# Antibody recognition of a charged, helical site on a bacterial transporter

The site on this bacterial transporter posed a problem of mixed chemistry. Its helices displayed arginines and lysines beside aromatic and aliphatic side chains, so a binder had to cover nonpolar surface while leaving the charged groups paired or in water.

Target sequence, possibly a single domain: MEQQSKDPLHGKRLDAILEELVEYYNGFEKLGEQINIKCFTDNPSISSSLKFLRKTPWARTKVESLYLFVLRQKKRDKGN

Starting antibody Fv: VH: QITLKESGPTLVKPTQTLTLTCTFSGFSLSTRGVGVSWIRQPPGKALEWLASIWSNDYISYNPSLKSRLTVTKDTSKNQVVLTMTNMDPVDTATYYCARMVVLYFDYWGQGTLVTVSS VL: DIQMTQSPSSLSTSVGDRVTITCRASQDISIFLAWYQQKPGKAPKLLIYDADALQSGVASRFSGSGSGTDFTFTISSLQPEDVATYFCQQSNSIPLTFGQGTKLEIK

Predicted structure:
């Protein structure tokens, strides 16, 4: 019955998360300021970033955490 | 119910190797995005992260201690093992294992005090 | 390494008071900051993650805010059971590092 173990990103594709983050931050440059990794700062693309994130759990976790944070911010903005 | 428990020696002599086992239940290291970490706390001091091992076998170590640390896992036994070589009195601390989910440690073992002295 | 500096190092206040503890990172860590409570002789308990997200089962009087280098942890109305040491932890880069802690006591 552990509700915390339920994946809040269940069914959400990593490429969709990444595309939404790039849109929210208006580009890879600003996203790279949030998560300073080479796939966001050195000739970035969705494709190359996905390859890196799928192999690198710490980086993928940071991306997913940032996405959930953005969702929380959007909820606050709409609720106000 | 998620639990973790540290086991191993509580007294170690200088230069010896410490081996600690984290036995956990209520979750599996086969689950995406889940890891187990070792963290220690010297008496009266800040916590110090030692190492993490993830479900996809990715391992990260504290760089200041990397030459002395090895972490392994046995997913079928729900165990993670820490080995720390060349123990010194300054390594006296309570050693914890903890589950790592979404960049934080959401469940911790009770900890085991390891004293390093002659 | 990213150094996490907490302020104050200790605090003594009354039940019902608002408590504010700050954590400063030596470099930008975006939102990757958690807050923990540790009572004497016990393992830490996660309260806040990703700067402002409340962990499940944690009382609503606890909150977090901030991003970048300056972060704030707040207890809106101190309760007797909140006597503990509180500390922050950054997850932005390896090594993962913790603040030195703030010891909270009741007058």
């Amino acid at each position: 019955m552990e509700q915390q173990s339920k994946d809040p990103l269940h069914g959400k594709r990593l490429d969709a998360i990444l595309e939404e983050l790039v849109e929210y931050y208006n580009g890879f440059e600003k996203l790279g300021e949030q998560i300073n990794i080479k796939c966001f700062t050195d000739n970035p693309s969705i494709s190359s970033s996905l390859k890196f994130l799928r192999k690198t759990p710490w980086a993928r976790t940071k991306v997913e955490s940032l996405y959930l944070f953005v969702l929380r911010q959007k909820k606050r903005d709409k609720g106000n | 119910q998620i639990t973790l428990k540290e086991s191993g020696p509580t007294l170690v002599k200088p230069t010896q190797t410490l081996t600690l086992t984290c036995t956990f239940s209520g979750f599996s290291l086969s689950t995406r995005g889940v890891g187990v970490s070792w963290i220690r706390q010297p008496p009266g001091k800040a916590l110090e992260w030692l190492a993490s091992i993830w479900s996809n076998d990715y391992i990260s170590y504290n760089p200041s201690l990397k030459s002395r640390l090895t972490v392994t896992k046995d997913t079928s036994k729900n165990q993670v093992v820490l080995t720390m070589t060349n123990m010194d009195p300054v390594d006296t601390a309570t050693y914890y294992c903890a589950r790592m989910v979404v960049l934080y440690f959401d469940y911790w073992g009770q900890g085991t005090l390891v004293t390093v002295s002659s | 390494d990213i150094q996490m500096t907490q302020s104050p190092s200790s605090l003594s206040t009354s039940v019902g008071d608002r408590v504010t503890i700050t954590c400063r990172a030596s470099q930008d860590i975006s939102i990757f900051l958690a807050w923990y409570q540790q009572k004497p002789g016990k393992a830490p308990k996660l309260l806040i993650y990703d700067a402002d997200a409340l962990q499940s089962g944690v009382a609503s009087r606890f909150s977090g805010s901030g991003s970048g280098t300056d972060f704030t942890f707040t207890i809106s109305s101190l309760q007797p059971e909140d006597v503990a040491t509180y500390f922050c932890q950054q997850s932005n880069s390896i090594p993962l590092t913790f603040g030195q802690g703030t010891k909270l006591e009741i007058k």

All structures and binding effects described here were computed, and none was measured in an experiment. HC and LC mark the binder's heavy and light chains, numbered sequentially along each chain rather than by an antibody scheme. Residues without a prefix belong to the target.

Initially, HC W54 and HC Y58 lay against P57 and W58, while the light chain met Q34, I35 and the helix from K62 to R76. Each design was built on the running best, and its mutations were carried forward only if it took that place.

## 1. HC V102S

With HC V102S in place, predicted binding was much stronger than for the starting design. The valine, in the third heavy-chain loop, had rested against T61 and S65. Serine only grazed them, and HC L103 lost its contact with T61. A small polar side chain may have suited these hydroxyl-bearing residues better than a branched one. This design became the running best.

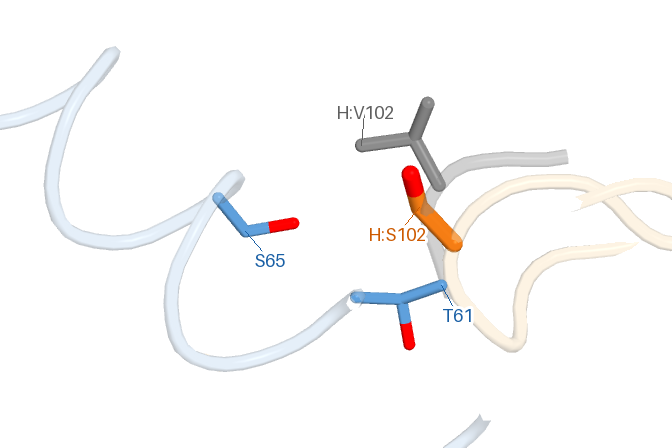
HC V102S near T61 and S65, with the old side chain gray, the new one orange and target residues blue. Only one of the repeated predictions is pictured each time, with dashes for its possible hydrogen bonds; the description keeps to bonds found in a majority of the models.

## 2. LC D52P

With LC D52P, the binder was predicted to bind far less tightly. The aspartate had lain against F69 and formed salt bridges with R72 and R76, whereas proline made no lasting contact. LC I31 also lost L66, and LC D50 its backbone hydrogen bond with R72, suggesting that proline disturbed the surrounding fit besides removing a charge.

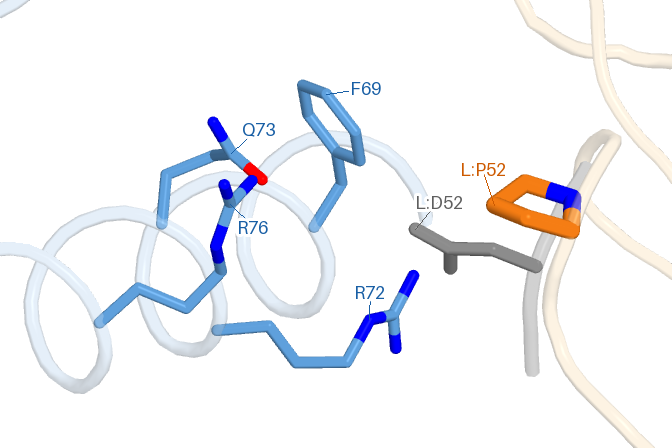
LC D52P beside F69, R72, Q73 and R76.

## 3. LC D52E + LC S91I

Once LC D52E + LC S91I were in the sequence, computed affinity was much lower. Glutamate kept the aspartate's salt bridges and F69 contact, and isoleucine, like serine, only brushed K62. However, LC S30 lost its packing against Q34, and LC D50 its backbone hydrogen bond with R72. Either larger side chain could have been responsible.

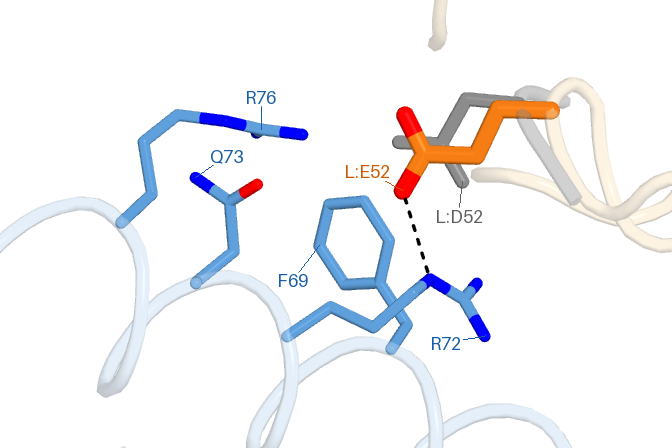
LC D52E beside F69, R72, Q73 and R76.

## 4. LC F32Y

Once LC F32Y was made, the modelled interaction was undermined. Tyrosine sat against I35 and K62, as phenylalanine had, and added a hydrogen bond to the K62 backbone. The contacts did not explain the loss, although taking a hydroxyl out of water can cost more than its new bond repays.

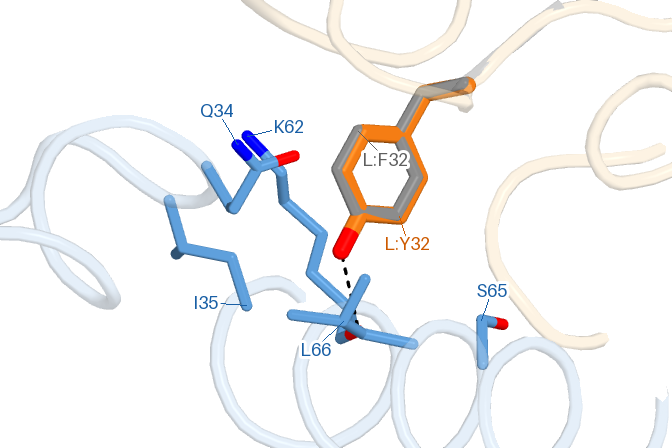
LC F32Y with I35, K62 and neighboring target residues.

## 5. LC F32V + LC D50Q

With LC F32V + LC D50Q in place, predicted binding was far weaker than for the running best. The pair removed the ring that met I35 and K62 and replaced the aspartate that hydrogen-bonded to S65 and R72. No reliable binding geometry emerged, and this design alone could not apportion the loss.

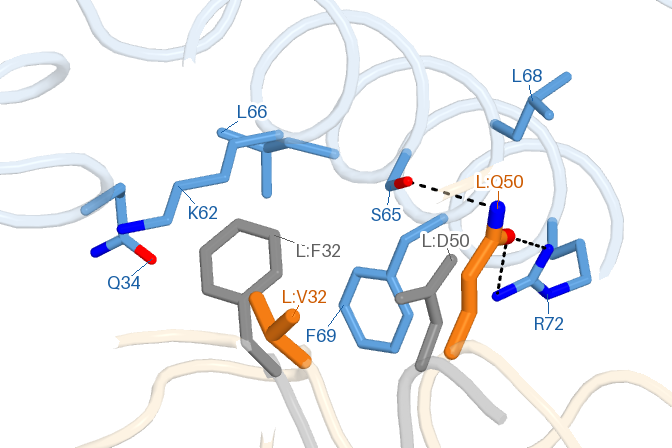
LC F32V + LC D50Q near K62, S65, F69 and R72.

## 6. LC D52M

With LC D52M, the binder was expected to hold the target much less tightly. Methionine offered a flexible nonpolar chain but no charge to pair with R72 and R76. The complex could not be modelled with confidence, so the loss of polar pairing remained only a plausible cause.

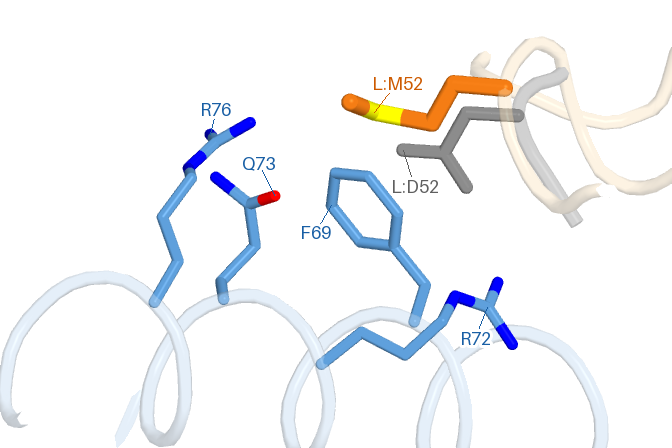
LC D52M beside F69, R72, Q73 and R76.

## 7. LC F32L + LC D52Y

Once LC F32L + LC D52Y were in the sequence, predicted affinity fell steeply. Leucine replaced the ring beside I35 and K62, while tyrosine replaced the acidic partner of R72 and R76. The binder's placement was uncertain, and neither mutation could be judged separately.

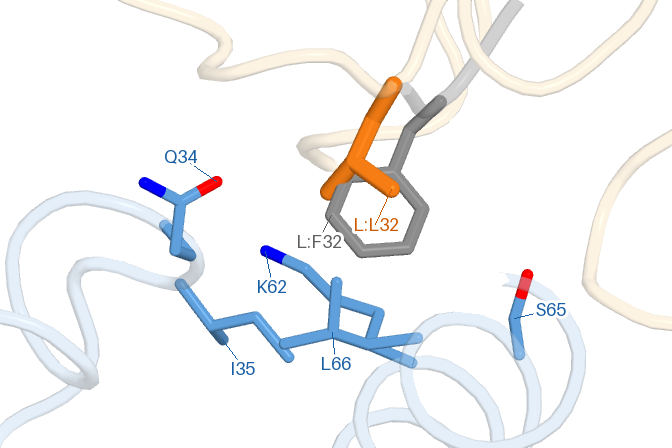
LC F32L with I35, K62 and neighboring target residues.

## 8. HC N56K + LC S30T

Once HC N56K + LC S30T were made, the computed interaction was severely undermined. Lysine gave up the asparagine's contact with P57. Threonine stayed against Q34, now hydrogen-bonding to its backbone, and LC F32 gained contact with S65. Added positive charge may have been unwelcome at this basic site, but the lysine was not tested alone.

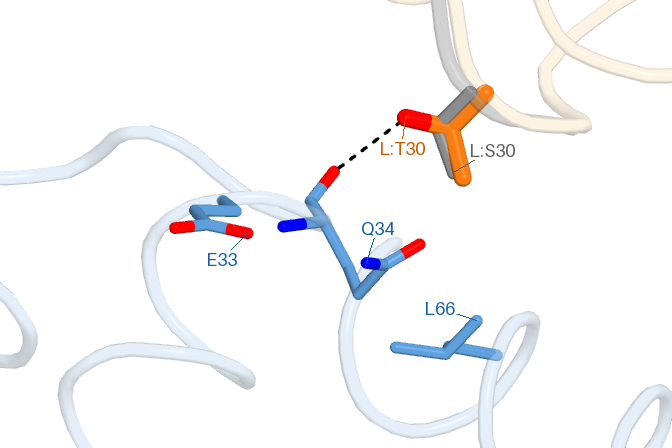
LC S30T near E33, Q34 and L66.

## 9. HC D106N + LC A51I

With HC D106N + LC A51I in place, predicted binding was stronger than for the running best. Neither residue at HC 106 engaged the target consistently. Isoleucine just reached F69, which alanine had not, while LC D52 lost its contact with that ring. These small shifts did not explain the gain. The design became the running best.

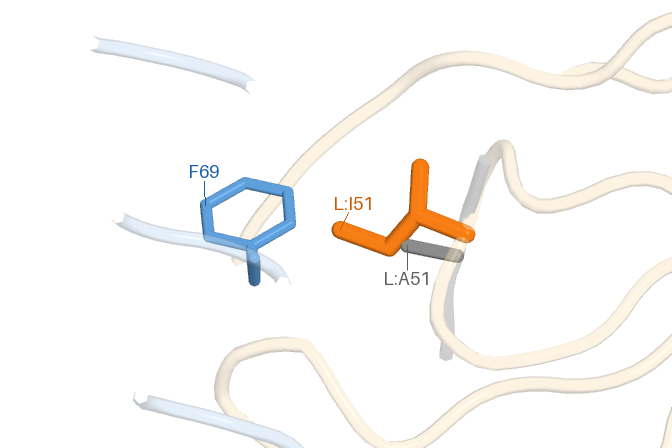
LC A51I beside F69.

## 10. LC I31W + LC F32D

With LC I31W + LC F32D, the binder was predicted to bind far less tightly. The original pair had covered L66, F69, I35 and K62, and their replacements could not be positioned reliably. Tryptophan may have crowded the helix, or aspartate may have brought charge against nonpolar surface.

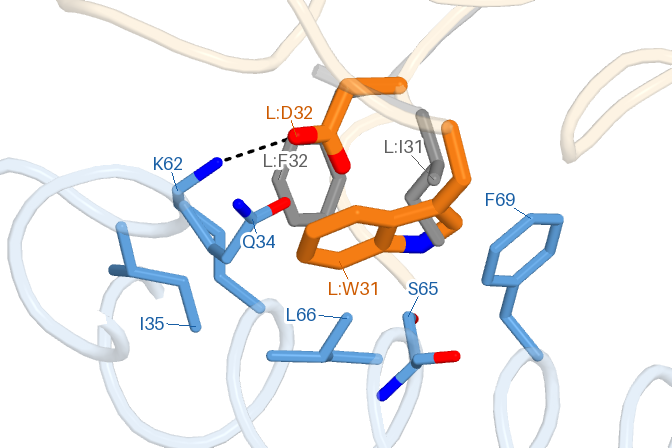
LC I31W + LC F32D near I35, K62, L66 and F69.

## 11. LC F32V

Once LC F32V was in the sequence, computed affinity was much lower. No dependable structure was obtained, but valine was probably too short to replace the ring against I35 and K62. This mutation thus sufficed for a large loss, leaving the effect of LC D50Q in design 5 unknown.

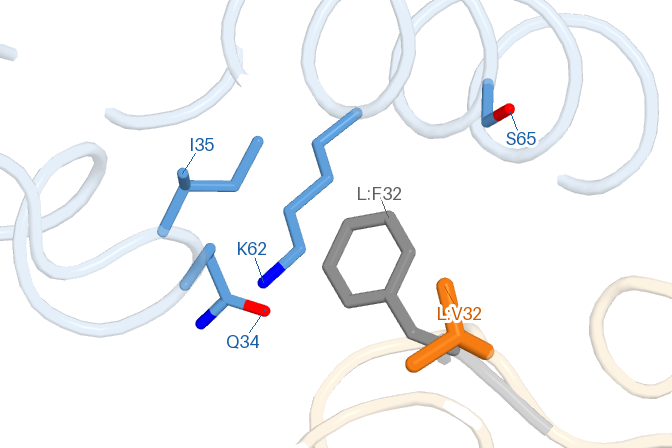
LC F32V near Q34, I35, K62 and S65.

## 12. LC D52T

Once LC D52T was made, the modelled interaction was greatly weakened. Salt bridges to R72 and R76 gave way to glancing contacts, and LC D50 lost its hydrogen bonds with S65 and R72. Threonine apparently removed the charge without supplying enough surface in return.

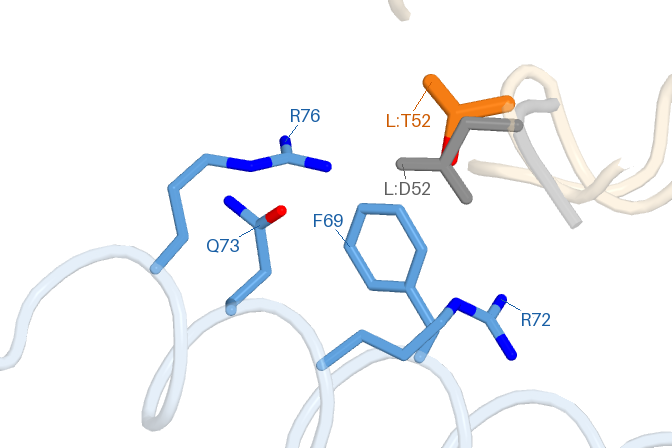
LC D52T beside F69, R72, Q73 and R76.

## 13. HC N56E + LC D52Y

With HC N56E + LC D52Y in place, predicted binding was stronger than for the running best. Glutamate kept the contact with P57. Tyrosine gave up the aspartate's salt bridges but lay across F69, R72, Q73 and R76, hydrogen-bonding to Q73. LC D50 exchanged its hydrogen bonds with S65 and R72 for a salt bridge to R72, LC A53 settled against that arginine, and HC Y58 lost contact with T56.

Aromatic rings pair well with arginines, so broader packing may have compensated for the missing charge, though neither mutation could be credited alone. The result also cast suspicion on LC F32L in design 7, albeit in a different background. This design became the running best.

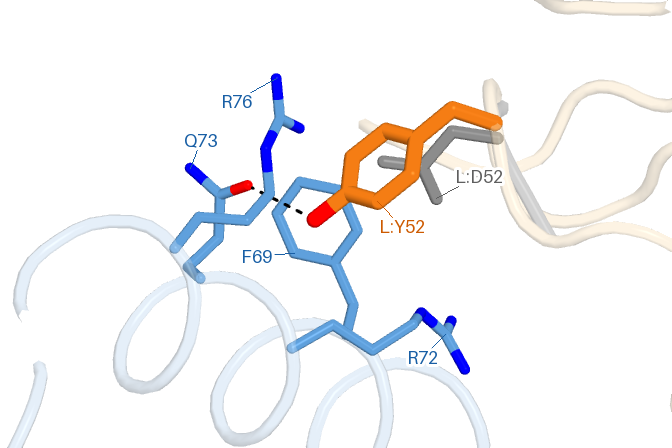
LC D52Y beside F69, R72, Q73 and R76.

## 14. HC E56D + LC Y52D

With HC E56D + LC Y52D, the binder was expected to bind less tightly. The shorter acid at HC 56 still met P57. LC D52 recovered its salt bridges, LC D50 reverted from a salt bridge to hydrogen bonds, and LC A53 left R72. This was consistent with tyrosine's packing outweighing the ion pairs, although the heavy-chain change could also have mattered.

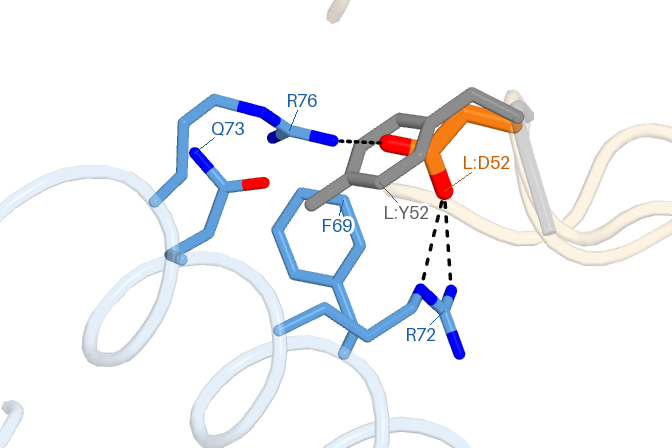
LC Y52D beside F69, R72, Q73 and R76.

## 15. HC S102T + LC A53L

Once HC S102T + LC A53L were in the sequence, predicted affinity was far lower. Threonine pressed against T61, which serine had only skimmed, and leucine kept alanine's contact with R72. HC Y58 regained T56, but LC D50 lost its salt bridge and LC Y52 its hold on Q73. Threonine's branching recalled the original valine, yet leucine might equally have crowded its loop.

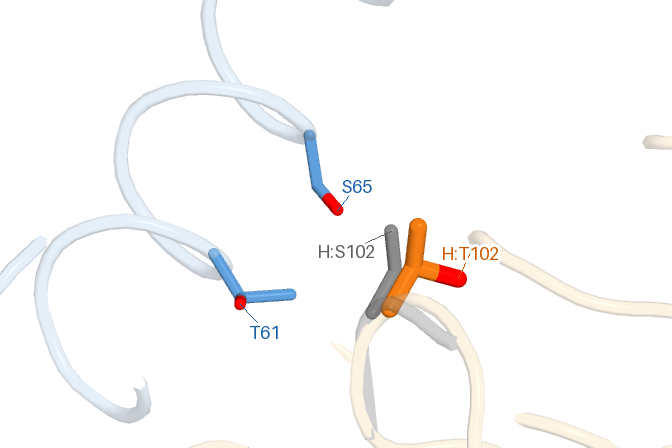
HC S102T near T61 and S65.

## 16. LC S30Q + LC I51F

Once LC S30Q + LC I51F were made, the computed interaction was badly undermined. Serine had hydrogen-bonded to Q34, and isoleucine by now rested on F69. Both replacements were larger and may not have fitted, but the resulting structure was too uncertain to tell.

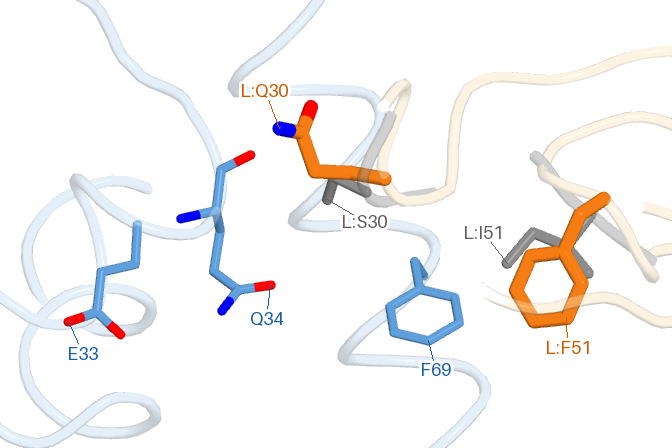
LC S30Q + LC I51F near E33, Q34 and F69.

## 17. HC R32Q + LC S56N

With HC R32Q + LC S56N in place, predicted binding was about the same as for the running best. The arginine had formed a salt bridge with E64 while lying against the like-charged R60. Glutamine merely grazed R60, so lost attraction and relieved repulsion may have cancelled. Asparagine lost only serine's faint contact with Q4. Neither mutation was kept.

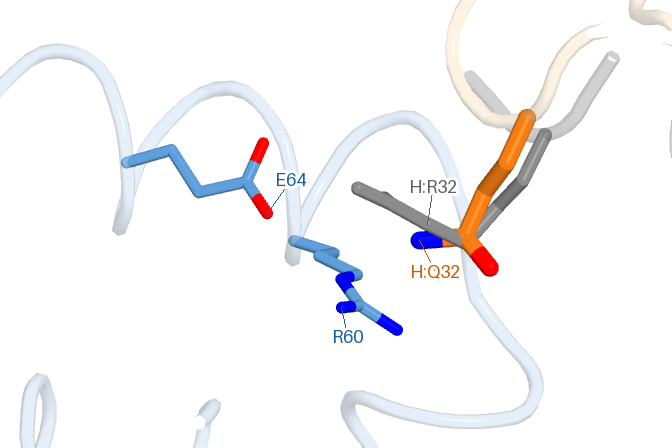
HC R32Q near R60 and E64.

## The best design and what the predictions favored

Design 13 was the best overall, with predicted binding far stronger than at the start and a confidently modelled interface. It carried HC N56E + HC V102S + HC D106N + LC A51I + LC D52Y.

Final sequence: VH: QITLKESGPTLVKPTQTLTLTCTFSGFSLSTRGVGVSWIRQPPGKALEWLASIWSEDYISYNPSLKSRLTVTKDTSKNQVVLTMTNMDPVDTATYYCARMVSLYFNYWGQGTLVTVSS VL: DIQMTQSPSSLSTSVGDRVTITCRASQDISIFLAWYQQKPGKAPKLLIYDIYALQSGVASRFSGSGSGTDFTFTISSLQPEDVATYFCQQSNSIPLTFGQGTKLEIK

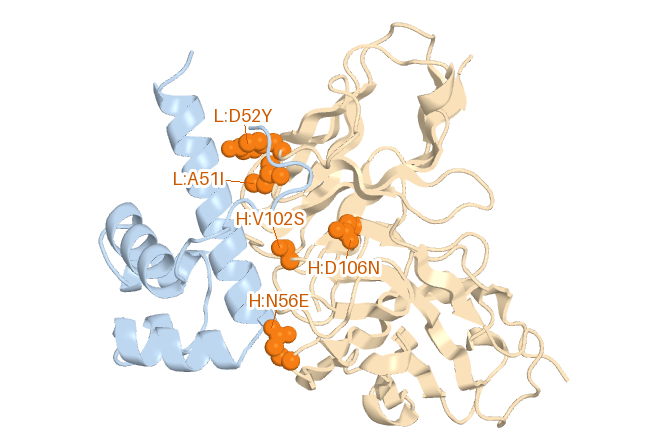
The final complex, with the target pale blue, the binder pale orange and side chains that differ from the start as orange spheres.

The predictions favored a closely fitted light chain. Against I35 and K62, LC 32 did best as phenylalanine, with tyrosine worse and valine far worse. Facing R72 and R76, LC 52 needed either aspartate's charge or, in the best design, tyrosine's broad face, with LC D50 taking over the ion pairing. Proline, methionine and threonine were residues to avoid there. Around these positions, LC I31 and LC I51 covered F69, while the polar LC S30 and LC N92 hydrogen-bonded to Q34 and K62, respectively.

On the heavy chain, the aromatic HC W54 and HC Y58 covered P57 and W58, though neither was varied. The predictions preferred a small serine at HC 102 and, on the evidence of paired mutations only, glutamate over lysine at HC 56. Paired mutations likewise cautioned against enlarging LC S30, LC I31, LC I51 or LC A53.